Antibody swaps at a charged surface of ferredoxin

The binder covers a mostly helical patch of a bacterial ferredoxin, where acidic and basic side chains lie close together. It is an antibody Fv, made of heavy and light variable domains.

Target sequence: MSDHNMNECIDNCIKCAVVCVETVKHCLTKGGQHASPEHIGLLQTCADICTVSANAMLRGIEGHKVTCGACAEICRQCAEACERMGDDEAMRRCAEACRRCAESCAQMASM

Starting binder: VH: QVQLVQSGPEVKKPGTSMKISCKASGFIFTKYVMQWVRQARGQRLEWIGWINAGSGETNYAQKFQERVTITRDMSTSTAYMELSSLRSEDTAVYYCAARRVFRRYFEYWGQGTLVTVSS VL: DIQMTQSPSSLSASVGDRVTITCRASQSIEYAVNWYQQKPGRAPKLLIYAADFLQSGVPSRFSGSGSGTDFTLTISSLQPEDFATYYCQQYISIPWTFGQGTKLEIK

Structure prediction before any mutation:
């Protein structure tokens, strides 16, 4: 249970970090509400916490529950922000990566 | 467990209509979009349309727009697809599928319903 | 309508082989492609969504890549249960369209 679920969570975090970085580029190119300091900052923070969470799990430290908890919450907020941006495929893709990561990180944090 | 259970196979004459049901269980029906796809023997899958089970909003492929009606019954968690003015080329297996509103992939699939249109 | 063209239409492979299937869209669809596996008499099963997201419960030997117009499904080490027909499907615009399929057969 934990090895398979943890490996899936690690993969989700790595994927989410990559997608968030790609999404910053998209949003800065699109401008307007997409490029607001709040939205860009949230995307960047999400990428950072996902990377930290993945690394903590890979290192095998017990502290990963703390970082997974933070990752789950930040990813949830990031997903909600992306969903508010309307019918934009890059936003939908980012929200999906963030929600998938948030769900698996929440499971890891509660273990 | 999530299940999409479709009505049984049908044999129809050209010019008539058919209506397939798809009963959903194991998820909150009104949070899902119910989709319809068909596949003739040896052919690619072909998207027909969808209905948002909560709002009732529909969208149809233009090819089917004048012949298809997709509906749902929230009290029985059932989606329906009716295709009128049947032709022999409508012979296919018809699938229902379900997805969350924000997702753009067919997460759950029904078992398929064979509809044969022959004179 | 956006046309999805798969290559090859069929291929034969042995258990353990690395298999690559490609899909080309007639115009840019960004990342808006899904991959499905279908066995005879069965409904399709989702493998990959949004170009390279692995669906939960799908073995990690499956992967997707690409963006824009060119997309790839890869099976890193073919297993007996992987002999099936594979379809790509775009969802950037209505009507959502599928590729013609790639039939993967045992050699």
């Amino acid at each position: 249970m934990s090895d398979h679920n943890m490996n899936e969570c690690i993969d989700n975090c790595i994927k989410c970090a990559v997608v968030c970085v790609e999404t910053v580029k998209h949003c800065l190119t699109k401008g307007g509400q997409h490029a607001s300091p709040e939205h860009i900052g949230l995307l960047q923070t999400c990428a950072d916490i996902c990377t930290v969470s993945a690394n903590a799990m890979l290192r095998g430290i017990e502290g990963h529950k703390v970082t997974c908890g933070a990752c789950a919450e930040i990813c949830r907020q990031c997903a909600e922000a992306c969903e508010r941006m309307g019918d934009d495929e890059a936003m939908r893709r980012c929200a999906e990566a963030c929600r998938r990561c948030a769900e698996s990180c929440a499971q890891m944090a509660s273990m | 467990q999530v299940q999409l259970v479709q009505s049984g196979p049908e044999v129809k004459k050209p010019g008539t209509s058919m209506k397939i049901s798809c009963k959903a269980s194991g998820f909150i029906f009104t949070k899902y979009v119910m989709q319809w796809v068909r596949q003739a023997r040896g052919q690619r899958l072909e998207w027909i349309g969808w209905i948002n089970a909560g709002s009732g909003e529909t969208n149809y492929a233009q090819k089917f727009q004048e012949r298809v009606t997709i509906t749902r019954d929230m009290s029985t968690s059932t989606a329906y697809m009716e295709l009128s003015s049947l032709r022999s080329e409508d012979t296919a297996v018809y699938y229902c599928a379900a997805r969350r509103v924000f997702r753009r992939y067919f997460e759950y699939w029904g078992q398929g319903t064979l509809v044969t249109v022959s004179s | 309508d956006i046309q999805m063209t798969q290559s090859p239409s069929s291929l034969s492979a042995s258990v353990g082989d690395r298999v690559t299937i490609t899909c080309r869209a007639s115009q840019s669809i960004e990342y808006a492609v899904n991959w499905y596996q279908q066995k005879p008499g069965r409904a399709p099963k989702l493998l990959i969504y949004a170009a390279d997201f692995l669906q939960s419960g799908v073995p990690s030997r499956f992967s997707g890549s690409g963006s824009g117009t060119d997309f790839t499904l890869t099976i890193s080490s073919l297993q007996p249960e992987d002999f099936a027909t594979y379809y790509c499907q775009q969802y950037i615009s209505i009507p959502w369209t599928f590729g013609q399929g790639t039939k993967l057969e045992i050699k």

All structures and outcomes here are computed, not measured, and may be mistaken. Binder residues carry H: or L: for heavy or light chain, target residues have no prefix, and numbering is sequential along each chain. Each variant is built on and compared with the incumbent, the best design so far.

L:Y31, in CDR-L1, rests against R93. With Y to P at position L:31, would the binder hold the target more firmly? Prediction: No, far less firmly. No reliable pose emerges. Proline removes the aromatic ring and may also distort the loop.

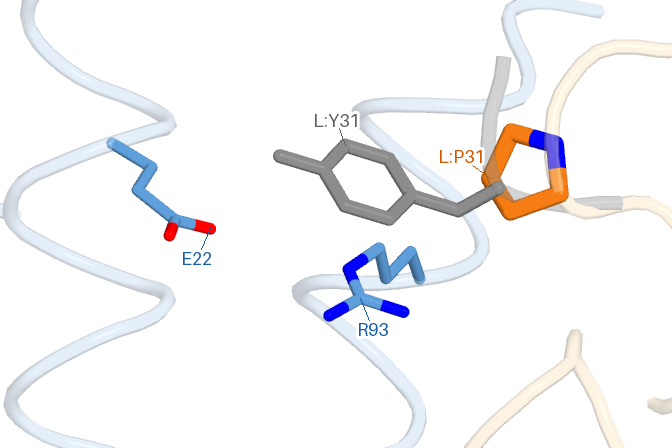
Y to P at position L:31 near E22 and R93, with the old side chain gray, the new one orange and target residues blue. In every panel, a dashed line is a polar contact in that particular model; the text counts only contacts that most of the models share.

In CDR-H3, H:R103 forms a salt bridge with E96 and H:R104 lies against R92, while framework residue L:Y49 hydrogen-bonds to E96 and R100. Would R to M at position H:103, R to Q at H:104 and Y to W at L:49 be a step backward? Prediction: Yes, binding worsens greatly. The binder's placement is uncertain. Disturbing two partners of E96 may contribute.

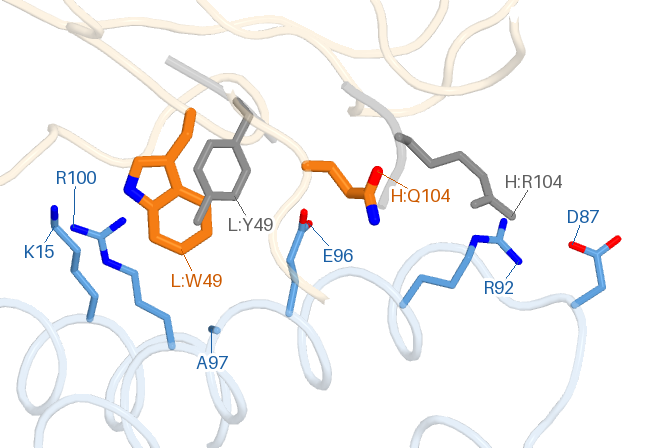
Y to W at L:49 and R to Q at H:104, near D87, R92, E96 and R100.

L:D52, in CDR-L2, forms salt bridges with K15 and R93. Tighter or looser binding after D to Y at position L:52? Prediction: Much looser. No convincing complex appears, probably because neutral tyrosine cannot balance those two positive charges.

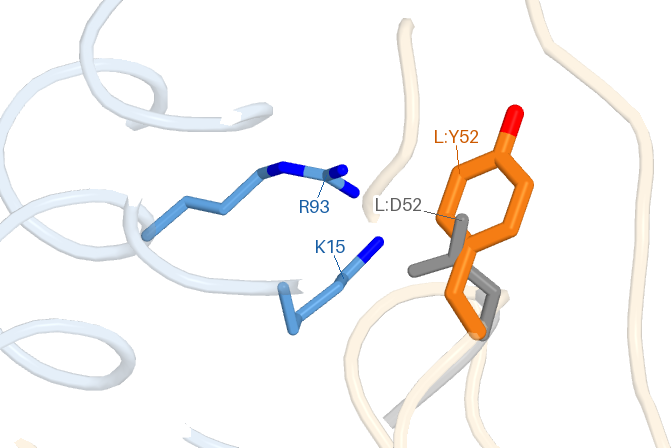
D to Y at L:52, overlaid on the incumbent's pose beside K15 and R93.

H:Y105 grazes E96, L:F53 nestles among K15, R93, E96, A97 and R100, and the L:L54 backbone hydrogen-bonds to R100. Would the binder bind better or worse after Y to K at position H:105, F to Q at L:53 and L to Y at L:54? Prediction: Far worse, apparently. There is no trustworthy pose, and the three swaps' effects cannot be separated.

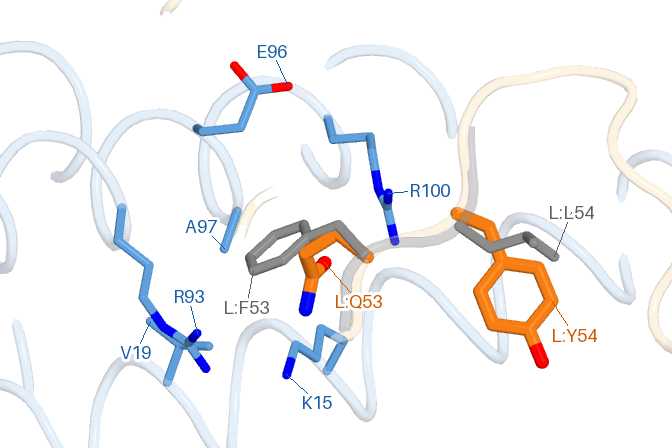
F to Q at L:53 and L to Y at L:54, overlaid on the incumbent's pose near K15, R93, E96 and R100.

L:Y91, in CDR-L3, presses against E89 and hydrogen-bonds to it. How does Y to H at position L:91 affect complex formation? Prediction: It is disfavoured. Histidine only brushes E89, and neighbouring L:I92 loses its packing there too. The shorter side chain probably cannot match tyrosine's reach.

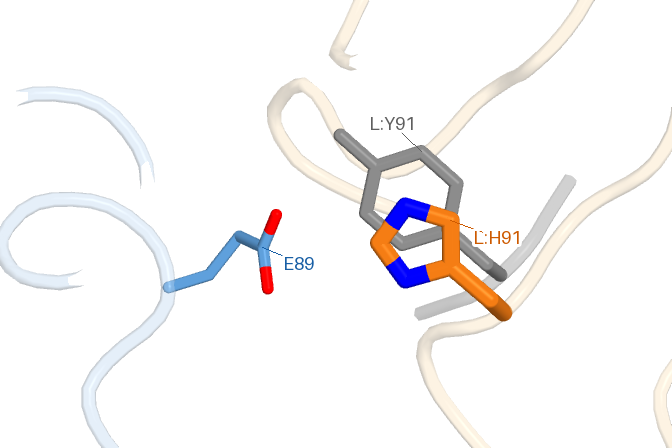
Y to H at L:91, beside E89.

L:F53 sits in CDR-L2, against A97 and the long charged side chains around it. What does F to N at position L:53 do to affinity? Prediction: Lowers it sharply. The binder finds no dependable placement. Small, polar asparagine likely cannot cover the hydrocarbon stems of those side chains as a ring does.

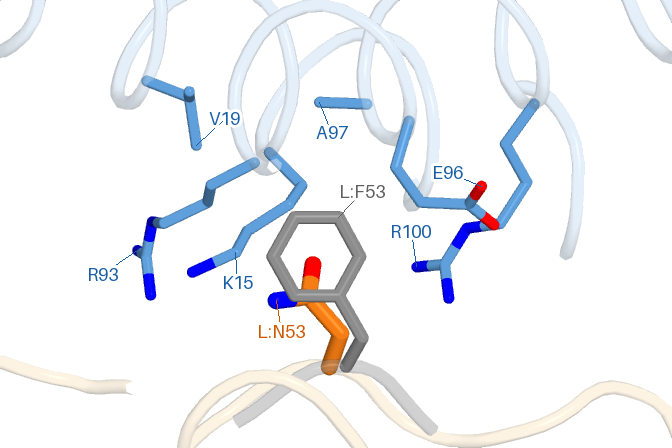
F to N at L:53, overlaid on the incumbent's pose among K15, R93, E96, A97 and R100.

H:F102 skims R92, H:R104 leans on it, and L:F53 covers the patch around A97. With F to L at position H:102, R to P at H:104 and F to L at L:53, would the hold be firmer? Prediction: No, far weaker. The pose is unresolved. Leucine may replace a flat ring poorly, or proline may bend CDR-H3.

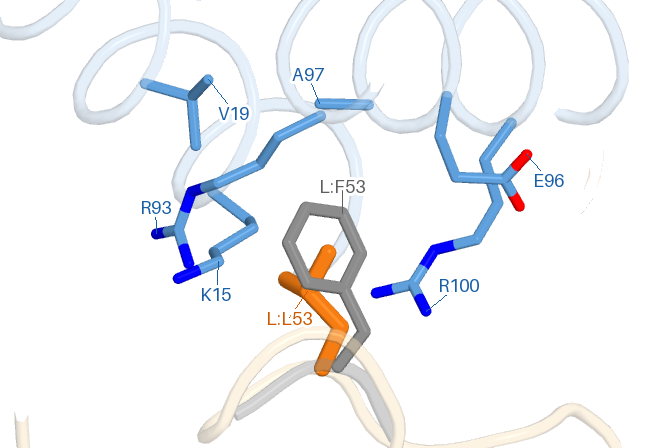
F to L at L:53, overlaid on the incumbent's pose among K15, R93, E96, A97 and R100.

H:F102 and L:S56 lightly touch R92 and E8 respectively, and the L:L54 backbone bonds to R100. Would F to K at position H:102, L to S at L:54 and S to G at L:56 be a step backward? Prediction: No, more like standing still, so the incumbent stays. The lysine sits near like-charged R99, and both light-chain positions lose steady contact. Those contacts may be dispensable, unless the swaps offset one another.

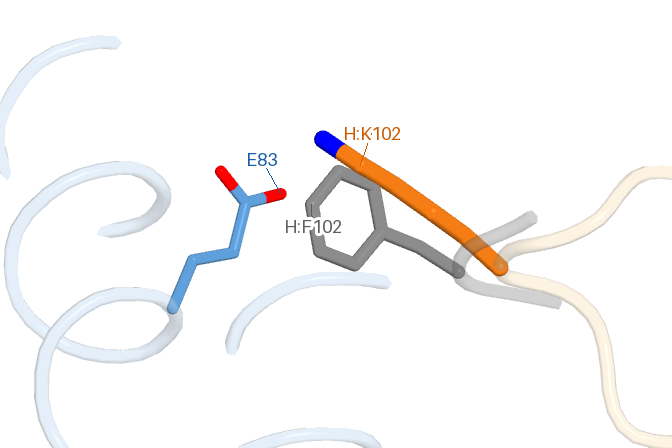
F to K at H:102, shown with E83.

H:R104 lies against R92, although both are positive. Tighter or looser binding after R to I at position H:104? Prediction: Looser. The apparent repulsion is removed, yet no credible pose results. Arginine's length and charge may suit a neighbourhood that also includes acidic D87.

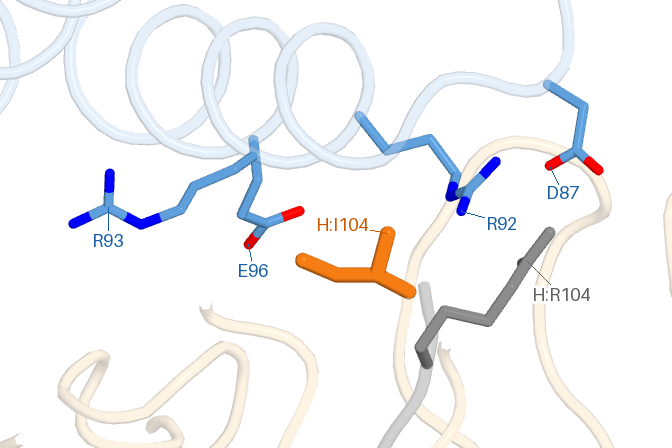
R to I at H:104, near D87, R92, R93 and E96.

L:L54 meets R100 through its backbone. Would the binder bind better or worse after L to F at position L:54? Prediction: Much worse, with no settled pose. Serine here was tolerated alongside other swaps, so the trouble is probably aromatic bulk more than the loss of leucine.

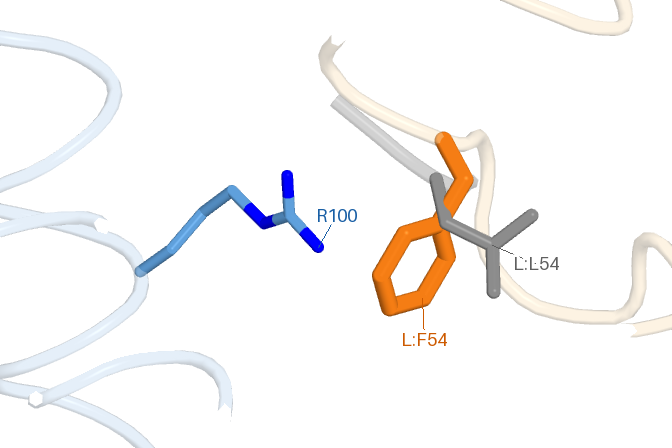
L to F at L:54, beside R100.

L:Y49 rests on E96 and hydrogen-bonds to both it and R100. How does Y to N at position L:49 affect complex formation? Prediction: It is disfavoured. The binder cannot be placed reliably. Asparagine can form hydrogen bonds, but is probably too short to reach these partners.

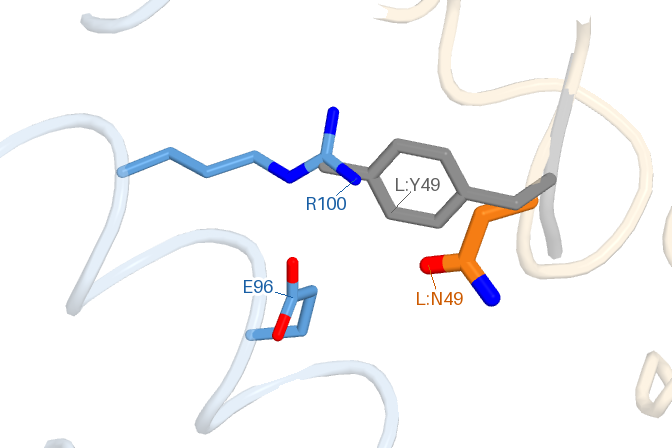
Y to N at L:49, near E96 and R100.

L:Y31 contacts R93, L:L54 bonds to R100, and L:Y91 bonds to E89. What do Y to E at position L:31, L to Y at L:54 and Y to N at L:91 do to affinity? Prediction: Lower it greatly. No clear pose remains. The result fits the earlier costs of a ring at L:54 and a shorter residue at L:91, without isolating either.

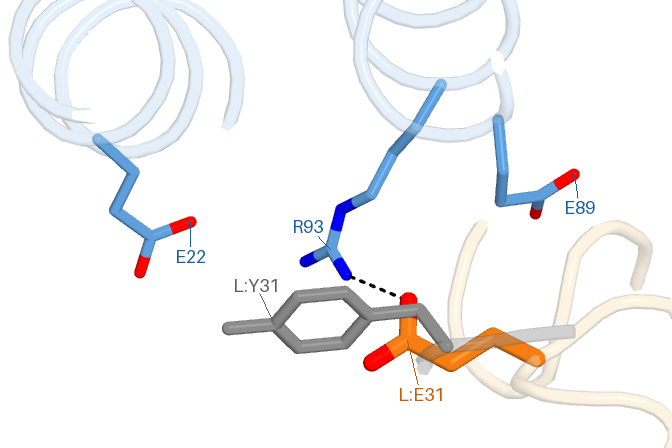
Y to E at L:31, near E22, E89 and R93.

L:Y31 lays its ring against R93. With Y to H at position L:31, would the binder hold on more firmly? Prediction: Yes, more firmly, and this variant becomes the incumbent. Histidine keeps the R93 contact, while H:R103 loses its packing against E96. A smaller ring may fit more easily, but the contacts do not explain the gain.

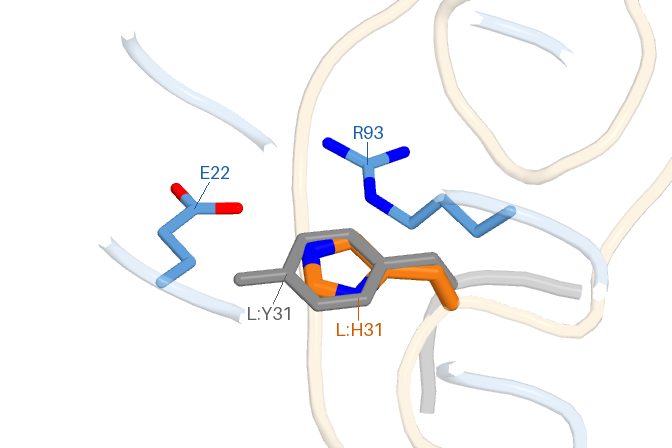
Y to H at L:31, near E22 and R93.

In this incumbent, H:Y105 and H:F106 of CDR-H3 make no lasting target contact, and L:E30 of CDR-L1 grazes E89 and A90. Would Y to F at position H:105, F to L at H:106 and E to Q at L:30 be a step backward? Prediction: No, a step forward, and all three carry into the new incumbent. Their contacts are unchanged. Removing a negative charge near E89 may help, as may a subtle reshaping of CDR-H3, but no single swap can be credited.

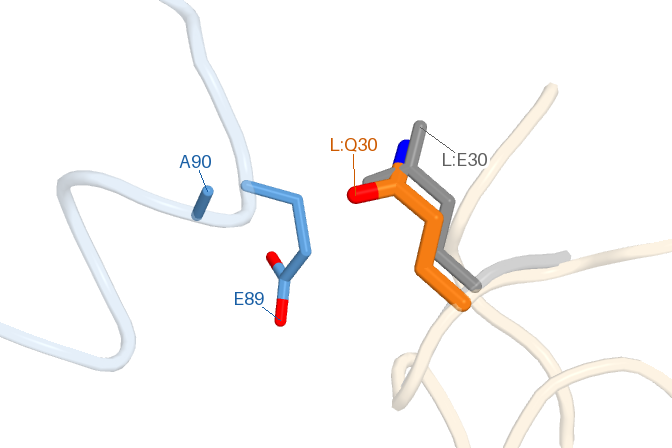
E to Q at L:30, beside E89 and A90.

H:F102 brushes R92, H:E107 has no steady target partner, and L:I92 sits against E89. Tighter or looser binding after F to K at position H:102, E to L at H:107 and I to D at L:92? Prediction: Looser. The lysine skims E83 and R92, the leucine gains no contact, and the aspartate loses touch with E89. Repulsion between the two acids is a plausible cause.

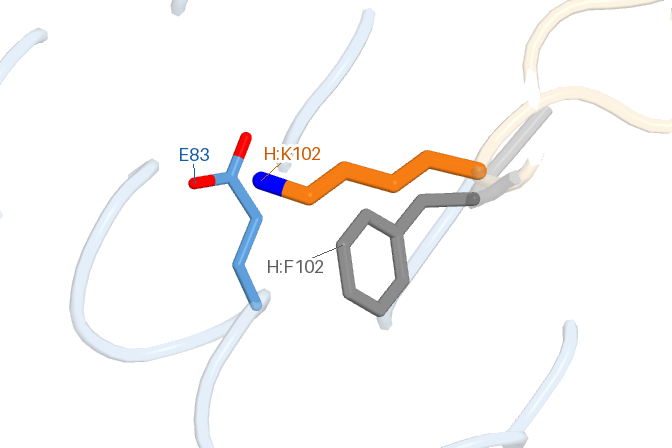
F to K at H:102, shown with E83.

H:F102 makes only glancing contact with R92. Would the binder bind better or worse after F to K at position H:102 alone? Prediction: Neither, it should be similar, and the incumbent stays. Lysine gains a salt bridge with E83, perhaps too exposed to water to add much. This points to the swaps at L:92 or H:107 for the previous loss.

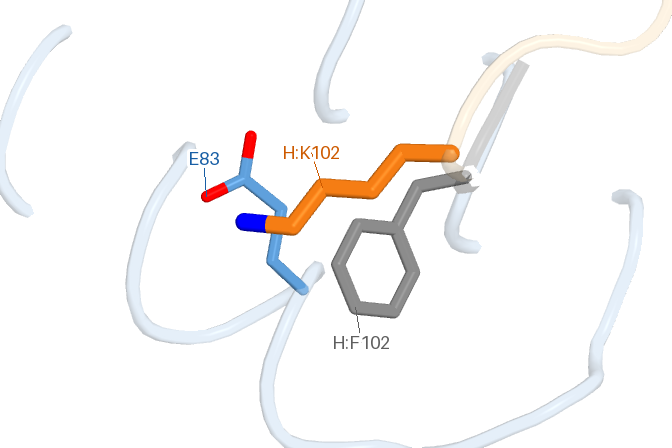
F to K at H:102, beside E83.

The best design carries Y to H at L:31, E to Q at L:30, Y to F at H:105 and F to L at H:106. It is predicted to bind far better than the start, with moderate confidence in the modelled interface.

Final binder: VH: QVQLVQSGPEVKKPGTSMKISCKASGFIFTKYVMQWVRQARGQRLEWIGWINAGSGETNYAQKFQERVTITRDMSTSTAYMELSSLRSEDTAVYYCAARRVFRRFLEYWGQGTLVTVSS VL: DIQMTQSPSSLSASVGDRVTITCRASQSIQHAVNWYQQKPGRAPKLLIYAADFLQSGVPSRFSGSGSGTDFTLTISSLQPEDFATYYCQQYISIPWTFGQGTKLEIK

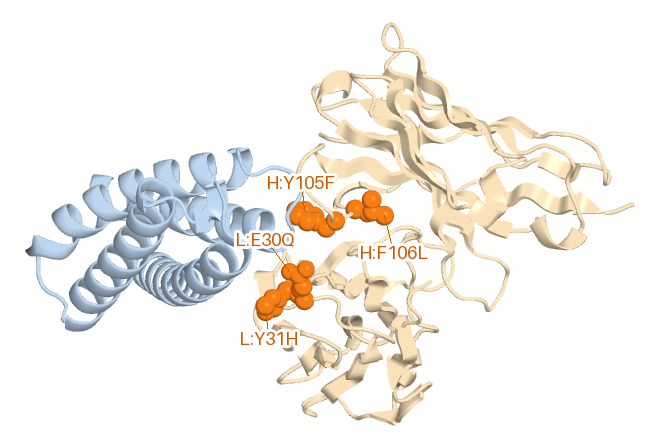
The final complex, with the target pale blue, the binder pale orange and side chains changed from the start as orange spheres.

Against this target, the predictions favour a light chain that combines rings with complementary charge: an acid at L:52 for K15 and R93, phenylalanine at L:53 over the patch around A97, and tyrosine at L:49 reaching E96 and R100. They prefer histidine at L:31 against R93, and tyrosine at L:91 with nonpolar isoleucine at L:92 against E89. On the heavy chain, they favour keeping the arginines at H:103 and H:104, which form salt bridges with E96 and D87 respectively in the final model, though H:103 was never changed alone. L:Q30, H:F105 and H:L106 are supported only as a group.

The predictions argue against proline at L:31, aromatic bulk at L:52 or L:54, isoleucine at H:104, and shorter polar replacements for the rings at L:49, L:53 and L:91. More tentatively, they discourage placing an acid beside E89.